Fitting an antibody to a helix-turn-helix regulator

How can one binding surface suit both oily helix faces and charged loops? Nonpolar side chains benefit from being buried, while charged ones pay to leave water unless they find a partner. This site, on a helix-turn-helix transcriptional regulator from Bacillota, mixes both kinds of surface. The binder is an antibody Fv with chains VH and VL, numbered sequentially along each chain. All structures and outcomes here are computed, and none has been measured by experiment.

Target: MKRLRLIKARKSRGWTQAQTADKLGITPSFYGMIEQGARNPRLPLALAMEALFGLPASELFPDLFFGNKPNVTLPSMGHDATDKHADALDATGTE

Starting design: VH: QVQLQESGGGLVNLGGSMTLSCVASGFTSSAQIMSWVRQTPEKTLELVAAIHVVVGLTYYPDTLKGRVTISRDNAKKTLYLQMSSLNFEDTALYYCARHHLGKPEKTYWGQGTTVTVSS VL: DIELTQSPPSLPVSLGDQVSISCRSSQSIDDEYGENVVHWYLQKPGQSPKLVIYKASNRFSGVPDRFSGSGSGTDFTLKISRVAAEDLGLYFCSQLDLFLQTFGSGTKLEIK

Folding the sequences together gives this model.
């Protein structure tokens, strides 16, 4: 099942699938299959995609939340206080 | 030539705090993940902290959360690890690591900096 | 979190022996697209871990062809067909689920 909200979020940013995959650090083929619903992100990637698009996982991947309500607290995750969203790499990621 | 250079290790007191630094130089390719991995005296490797440098998402193992912070300074090309409430189990060789997830062959580890917790 | 169970913990060998190291993950790992698959490192004394095999079966640059990796899903194996002195040390399997890295417990390859 295509994940239409995810596709729209990418297109509204003017990003190709390849550009989006590069920002996330995954292959373009894997990213494309995530958009088509043929593959699913594991929790760490799902959270990175939430942060990248500013949308909750329940909107990006509605098919993973159908009929289910997770009863799990998220891992110890947060954001770096010095973070700048939409910035190029650095702090050893380069660019 | 590429380099990750860790520093800030040494002898620290039980219950104390430390800050480790990792300075990167020579890298021309991109990477999305920076991390701190430690090797215990028993030679076990353990993730201590990680950051996705594009989205700023950080991760800490449950056993360390609350007393570990990963941070960065882009201008200095430096990654930091702050730890507090040190105990004997924190004695280890601490590595800085740089990962490209789509190209795992571009992974690089520094030489490490040793932290010894004593009473 | 994905747990990696590595065995055996120690491999005493003679030079020229063939050896295998096993790594089993608690969850299936997708190797088709290079996402979250097993990698193998060798750590020689006084050195940091160095990549030997990546994405289950690919030899890193400069690694001799006596090293081979295989496996998919949950079961992964590193083989060394004729152990040489430079192959001795501590081997780790590892996986990286984005920023979540886990390691096997290590296998020490040492002379009998």
């Amino acid at each position: 099942m295509k994940r239409l909200r995810l596709i729209k979020a990418r297109k509204s940013r003017g990003w190709t699938q390849a550009q989006t995959a590069d920002k996330l650090g995954i292959t373009p083929s894997f990213y494309g299959m995530i958009e088509q619903g043929a593959r699913n992100p594991r929790l760490p990637l799902a959270l990175a995609m939430e942060a990248l698009f500013g949308l909750p996982a329940s909107e990006l991947f509605p098919d993973l939340f159908f009929g289910n309500k997770p009863n799990v607290t998220l891992p110890s995750m947060g954001h770096d206080a010095t973070d700048k969203h939409a910035d190029a790499l650095d702090a050893t990621g380069t660019e | 030539q590429v380099q990750l250079q860790e520093s800030g290790g040494g002898l620290v007191n039980l219950g104390g705090s430390m800050t480790l630094s990792c300075v990167a130089s020579g890298f021309t390719s991109s990477a999305q993940i920076m991390s701190w991995v430690r090797q215990t005296p028993e030679k076990t490797l353990e993730l201590v902290a990680a950051i996705h440098v594009v989205v700023g998402l950080t991760y800490y193992p449950d056993t360390l959360k609350g007393r570990v912070t990963i941070s960065r300074d882009n201008a200095k090309k430096t990654l930091y690890l702050q730890m507090s409430s040190l105990n004997f189990e924190d004695t280890a060789l601490y590595y800085c690591a740089r990962h490209h997830l789509g190209k795992p062959e571009k992974t690089y580890w520094g030489q490490g900096t040793t932290v010894t917790v004593s009473s | 979190d994905i747990e990696l169970t590595q065995s055996p913990p120690s491999l005493p060998v003679s030079l020229g022996d063939q050896v295998s190291i096993s790594c089993r993950s608690s969850q299936s790992i997708d190797d088709e697209y290079g996402e979250n698959v097993v990698h193998w490192y060798l750590q020689k004394p006084g050195q940091s871990p160095k990549l030997v095999i990546y994405k289950a079966s690919n030899r890193f640059s400069g690694v001799p062809d006596r090293f081979s990796g295989s496996g998919s899903g949950t079961d992964f194996t590193l083989k060394i067909s004729r152990v040489a002195a430079e192959d001795l040390g501590l081997y780790f399997c590892s996986q990286l689920d984005l920023f979540l890295q886990t390691f096997g417990s290590g296998t020490k390859l040492e002379i009998k």

At the start, VH CDR-H2 lies against the target's Lys23 and Leu24 and a nonpolar helix face running from Leu47 to Leu52. VL CDR-L3 covers target Pro44, CDR-L1 reaches Arg39 and Arg42, and parts of VH meet the target's C-terminal tail. Binder residues carry a VH or VL label, and all others belong to the target. Each trial is compared with the parent, the best design up to that point.

Trial 1. What happens with VH L101Q in CDR-H3 and VL Y33D in CDR-L1? Result: The pair is favored by the calculation and becomes the parent. VH Leu101 only grazes Leu24 and Gly25, and glutamine is similarly loose beside Gly25 and Ile26. VL Tyr33 rests on Ser29, whereas aspartate just brushes Arg39. Polar side chains may suit these lightly engaged spots, but the contacts do not clearly explain the gain.

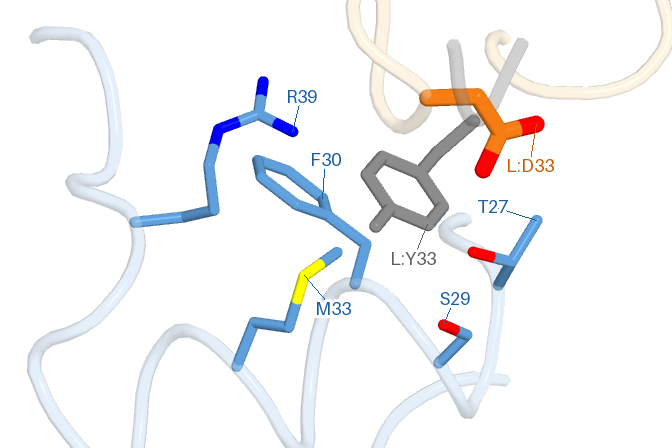
VL Y33D near target Ser29, Met33 and Arg39, with the old side chain gray, the new one orange and target residues blue. Only one of the repeated predictions is pictured each time, with dashes for its possible hydrogen bonds; the discussion ignores those that don't recur across predictions.

Trial 2. How does VL F99D in CDR-L3 fare? Result: It scores far below the parent. VL Phe99 lies against Pro44 and Met77, and with aspartate the model finds no reliable binding arrangement. A small charged group probably cannot replace an aromatic ring on this nonpolar patch.

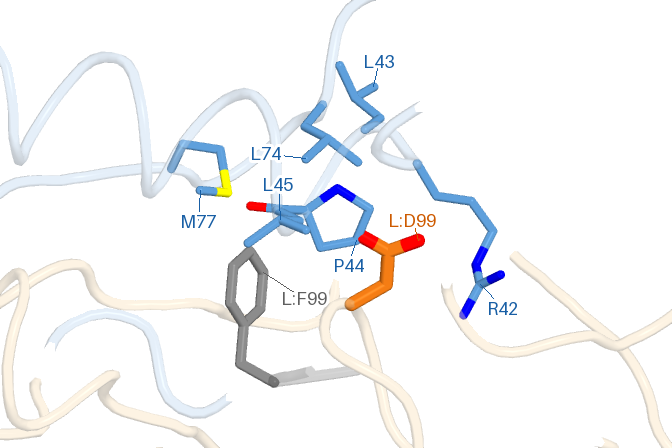
VL F99D laid onto the parent's pose, near target Pro44, Leu45 and Met77.

Trial 3. What does VL D33Y, a return to the starting residue, do? Result: The calculation rates it about level with the parent, which stays. Tyrosine trades the faint Arg39 contact for a hydrogen bond to Ser29 and packing against Met33. The binder shifts, gaining a hydrogen bond from VH Ser30 to Asp22 but losing the contacts of VH Tyr60 and VH Lys65 with Ser76. Since either residue serves here, the gain in trial 1 probably owes more to VH L101Q.

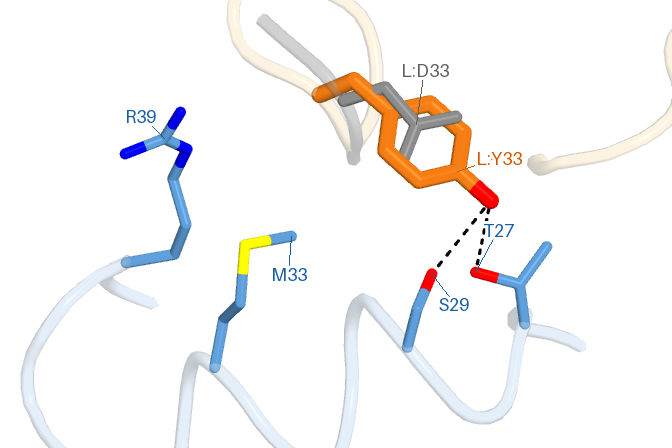
VL D33Y near target Ser29, Met33 and Arg39, with the parent laid onto the new pose.

Trial 4. What follows from VH V54I, V55I and T58S, all in CDR-H2? Result: This variant is much less likely to bind, by the model. VH Ile54 sits more loosely on Lys23 than valine does. VH Ile55 adds Ala48 to its contacts with Ala51 and Leu52 but loses a backbone hydrogen bond to His79. VH Ser58 lacks the threonine's hydrogen bonds to Gly78, and nearby bonds to Ser76 also go. Even conservative changes may unseat this loop from the tail, though no single one can be blamed.

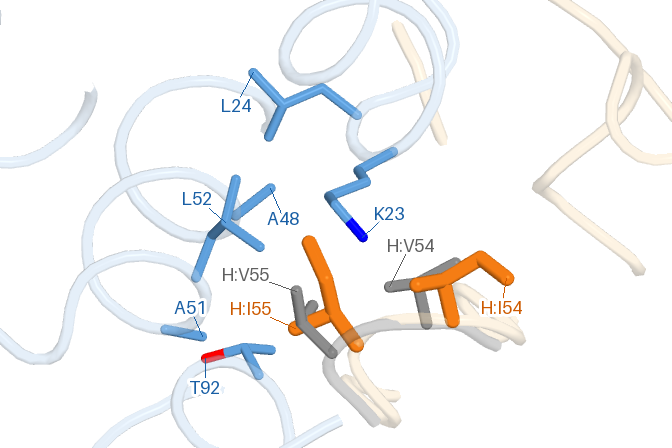
VH V54I and V55I near target Lys23, Ala48, Ala51 and Leu52, with the parent laid onto the new pose.

Trial 5. What is the effect of VL E32D in CDR-L1? Result: It scores about the same as the parent and is not kept. Glutamate skims Met33 and Arg39. In a shifted pose, the shorter aspartate settles against Ile26, Thr27 and Phe30 and hydrogen-bonds to the Thr27 backbone. VH Tyr60 loses its backbone bond to Ser76, which may offset the closer fit.

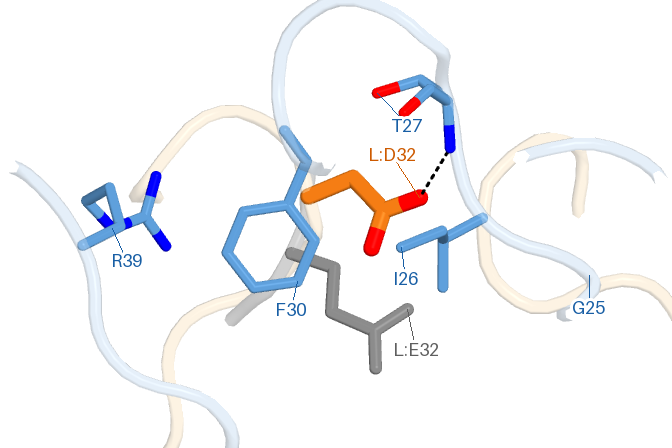
VL E32D near target Ile26, Thr27, Phe30 and Arg39.

Trial 6. How does VH Q101P in CDR-H3 combine with VL D33Y and N36I in CDR-L1? Result: The combination scores above the parent and replaces it. VH Pro101 rests on Gly25, which glutamine only grazes, and VL Tyr33 leans on Met33. Neither residue at VL position 36 has a consistent target contact in this comparison. VL Ser28 gains a backbone hydrogen bond to Arg42, while VL Asp97 loses its salt bridge there and VH Asp62 its bond to Ser76. Proline restricts backbone motion and may steady CDR-H3. Tyrosine alone made little difference in trial 3, but the shares of proline and isoleucine cannot be separated.

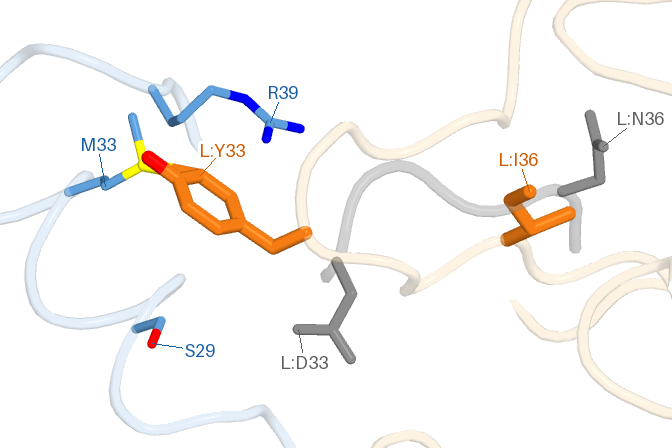
VL D33Y and N36I, with target Ser29, Met33 and Arg39.

Trial 7. What does VH H100R in CDR-H3 do? Result: The model makes it more likely to bind, and it becomes the parent. Histidine lies against Gly25, while arginine forms a salt bridge with Glu95 at the tip of the tail, and VH Ser29 loses its contact with that glutamate. Arginine's reach and dependable positive charge plausibly suit this acidic partner. As the only mutation, it earns the credit.

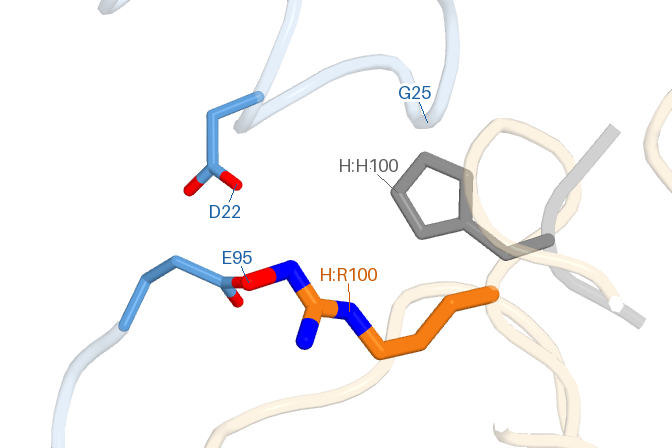
VH H100R near target Asp22, Gly25 and Glu95.

Trial 8. How does VL S28D in CDR-L1 compare? Result: The calculation shows no real preference, so the parent stays. Serine and aspartate both hydrogen-bond to Arg42 through their own backbone. The added charge forms no salt bridge, which probably explains why the side chain matters little.

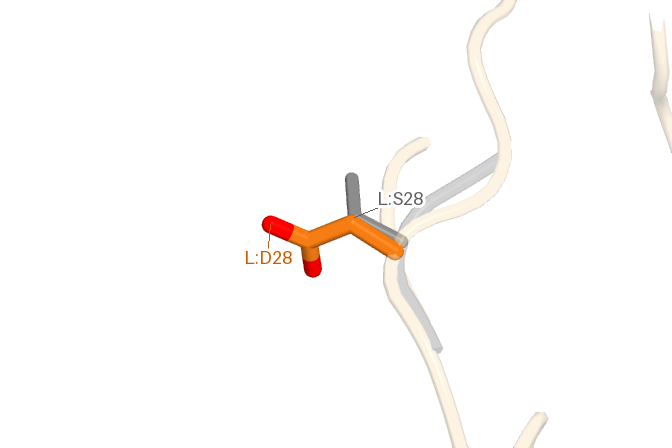
VL S28D with the parent laid onto the new pose and no target residue close enough to draw.

Trial 9. What comes of VH M34L in CDR-H1, VH V54H in CDR-H2 and VL Y33F in CDR-L1? Result: The set is strongly disfavored by the calculation. VH Met34 touches Leu89, a contact leucine does not keep. VH His54 still meets Lys23, and VL Phe33 keeps Met33 but loses Arg39. The binder moves, adding contacts with Ala48 and Arg42 while VH Gln32 and VH Gly102 lose their backbone partners at Asp22 and Gly25. Losing that anchorage may outweigh the additions.

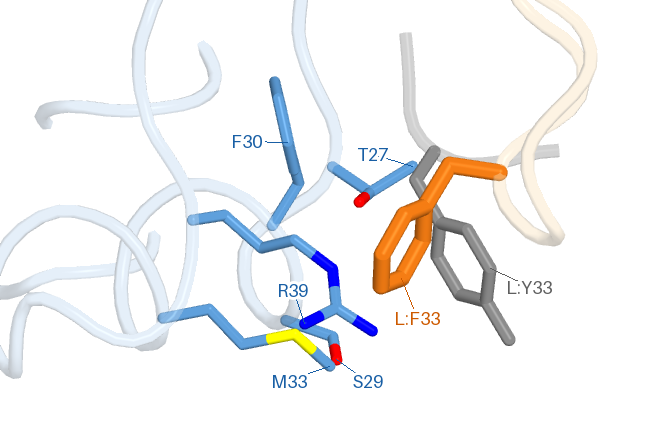
VL Y33F near target Ser29, Phe30, Met33 and Arg39.

Trial 10. What about VH F27I in CDR-H1 with VL D97T in CDR-L3? Result: The pair falls far below the parent. VH Phe27 lies on Asp90 and hydrogen-bonds through its backbone to Thr92, while VL Asp97 sits against Arg42 and Pro44. The variant has no dependable modeled pose. Removing the ring, the negative charge or both could be responsible.

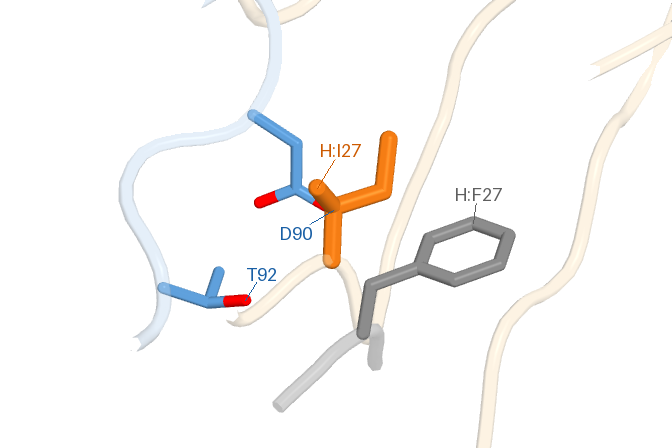
VH F27I laid onto the parent's pose, near target Asp90 and Thr92.

Trial 11. How do VH Q32P in CDR-H1 and VH P101L in CDR-H3 fare together? Result: By the model, binding is much less likely. VH Gln32 hydrogen-bonds to the Asp22 backbone and lies over Leu24 and Gly25, whereas proline keeps only Gly25. VH Leu101 reaches Ile26 and Phe30 and forms a backbone bond to Gly25 as VH Gly102 loses its own. Proline cannot donate a hydrogen bond, which may matter at VH position 32, although the return to leucine could also contribute.

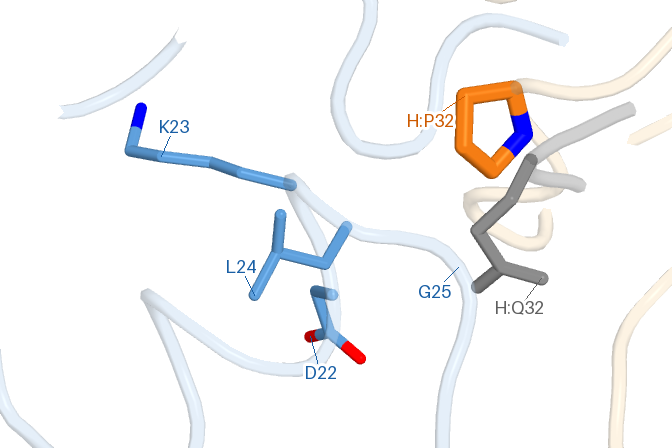
VH Q32P near target Asp22, Leu24 and Gly25, with the parent laid onto the new pose.

Trial 12. What happens with VH F27T in CDR-H1 and VH V54F in CDR-H2? Result: The calculation disfavors the pair. Threonine gives up the contacts of VH Phe27 with Asp90 and Thr92. VH Phe54 meets Lys23 as valine does, and the pose changes. A looser hold on the tail is one likely cost, and the bulk of the new ring may be another.

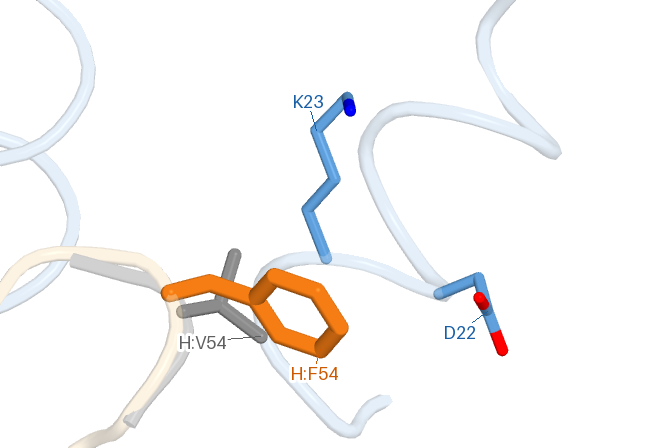
VH V54F near target Asp22 and Lys23, with the parent laid onto the new pose.

Trial 13. What is the effect of VH Q32E in CDR-H1 with VL F99V and L100V in CDR-L3? Result: This design scores far below the parent. VH Glu32 loses the glutamine's hold on Asp22, Leu24 and Gly25. In a shifted pose, VL Val99 touches Met77 instead of Pro44, VL Val100 stays on Pro44, and VL Ile36 loses a contact with Arg42. Glutamate lacks an amide donor and may be repelled by Asp22, while the smaller valines may cover Pro44 less well.

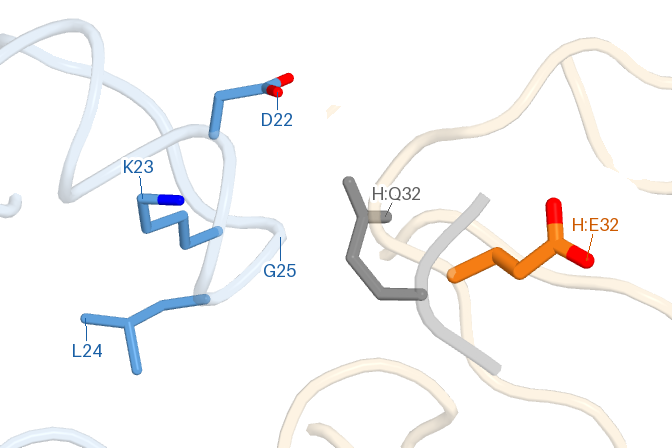
VH Q32E near target Asp22, Lys23, Leu24 and Gly25.

Trial 14. What do VH S30L in CDR-H1 and VH K103N in CDR-H3 change? Result: Binding is about as likely as before, by the model, and the parent stays. Neither original residue holds the target consistently. VH Leu30 just reaches Leu89, and VH Asn103 remains unengaged. Contacts appear elsewhere with Asp22, His79 and Asp90 without a clear benefit, so these positions seem peripheral.

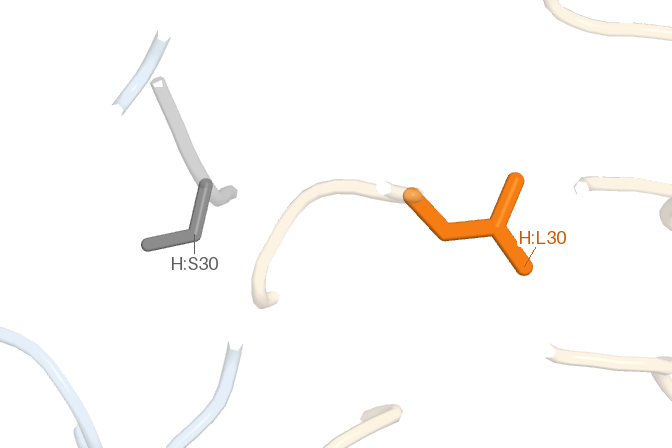
VH S30L with the parent laid onto the new pose and no target residue near enough to show.

Trial 15. How do VH H99I and R100L in CDR-H3 fare with VL D97S in CDR-L3? Result: The calculation strongly disfavors them. VH position 99 has no lasting target contact either way. VH Leu100 cannot form the salt bridge with Glu95, and VL Ser97 only skims Arg42 and Pro44, where aspartate sits closely. Losing the bridge fits the lesson of trial 7, but the other mutations may share the cost.

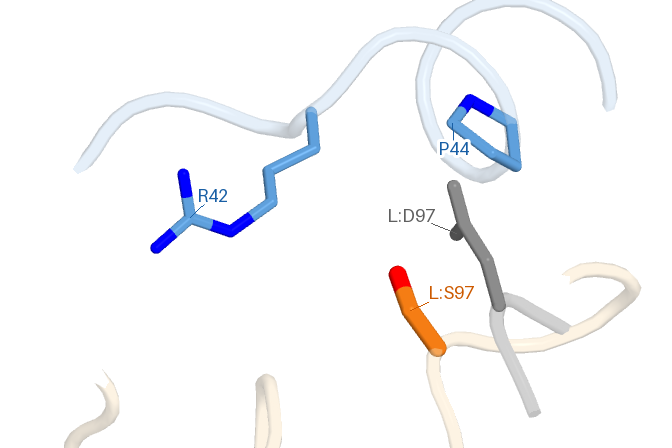
VL D97S near target Arg42 and Pro44.

Trial 16. What follows from VH F27W in CDR-H1, VL Y33F in CDR-L1 and VL D97E in CDR-L3? Result: The variant ends up far below the parent. Tryptophan loses the contacts of VH Phe27 with Asp90 and Thr92. VL Phe33 keeps Met33 and Arg39, and VL Glu97 keeps Arg42 and Pro44 while adding a salt bridge to Arg42. The lost tail contacts are the most visible suspect, suggesting that a larger ring is no substitute for phenylalanine, though this mutation is not tested alone.

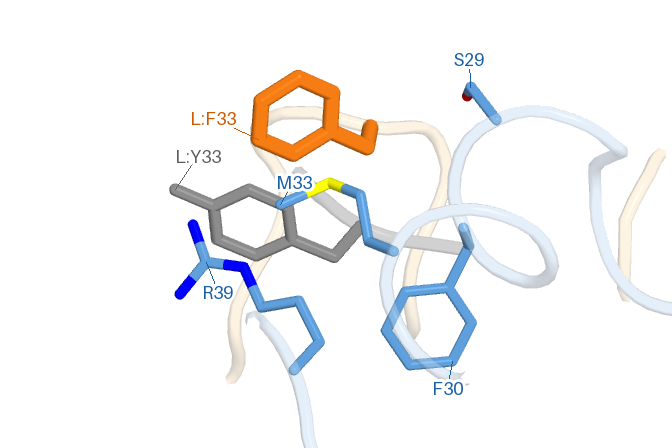
VL Y33F near target Ser29, Phe30, Met33 and Arg39.

The best design is the one from trial 7. It differs from the start by VH H100R, VH L101P and VL N36I, with VL Tyr33 restored. It scores far above the starting design, and its predicted interface is confident.

Final design: VH: QVQLQESGGGLVNLGGSMTLSCVASGFTSSAQIMSWVRQTPEKTLELVAAIHVVVGLTYYPDTLKGRVTISRDNAKKTLYLQMSSLNFEDTALYYCARHRPGKPEKTYWGQGTTVTVSS VL: DIELTQSPPSLPVSLGDQVSISCRSSQSIDDEYGEIVVHWYLQKPGQSPKLVIYKASNRFSGVPDRFSGSGSGTDFTLKISRVAAEDLGLYFCSQLDLFLQTFGSGTKLEIK

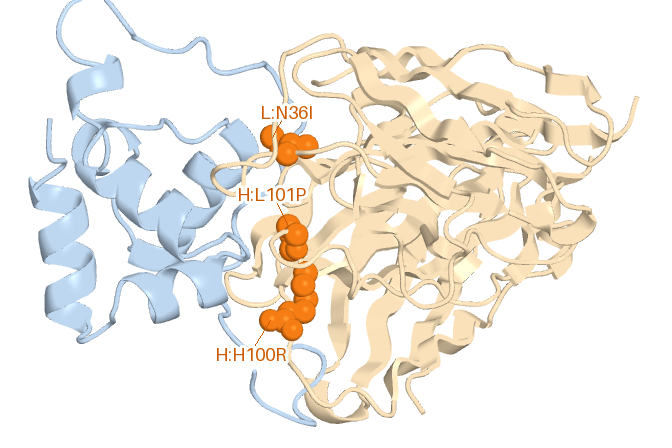
The final complex, with the target pale blue, the binder pale orange and side chains that differ from the start as orange spheres.

What does this target want from a binder? The predictions favor nonpolar cover for its helix faces: VL Leu98, Phe99 and Leu100 around Pro44, and VH Val55 and Leu57 along Leu47 to Leu52. Near Asp22 to Gly25, they favor a neutral hydrogen-bond donor at VH Gln32, supported by VH His52, a compact VH Val54 and the VH Pro101–Gly102 stretch. On the tail, they favor a long positive side chain at VH position 100 for Glu95, with VH Phe27 at Asp90 and VH Met34 at Leu89. Arg42 is held by CDR-L1 and VL Asp97.

The clearest single-mutation lessons from the predictions are to pair Glu95 with arginine and to avoid aspartate in place of VL Phe99. Replacing VH Phe27, Gln32 or Val54, or VL Asp97, is disfavored every time, but always alongside other mutations, so those warnings are less certain. VL positions 28, 32 and 33 and VH positions 30 and 103 tolerate some change, and extra contacts there do not by themselves improve predicted binding.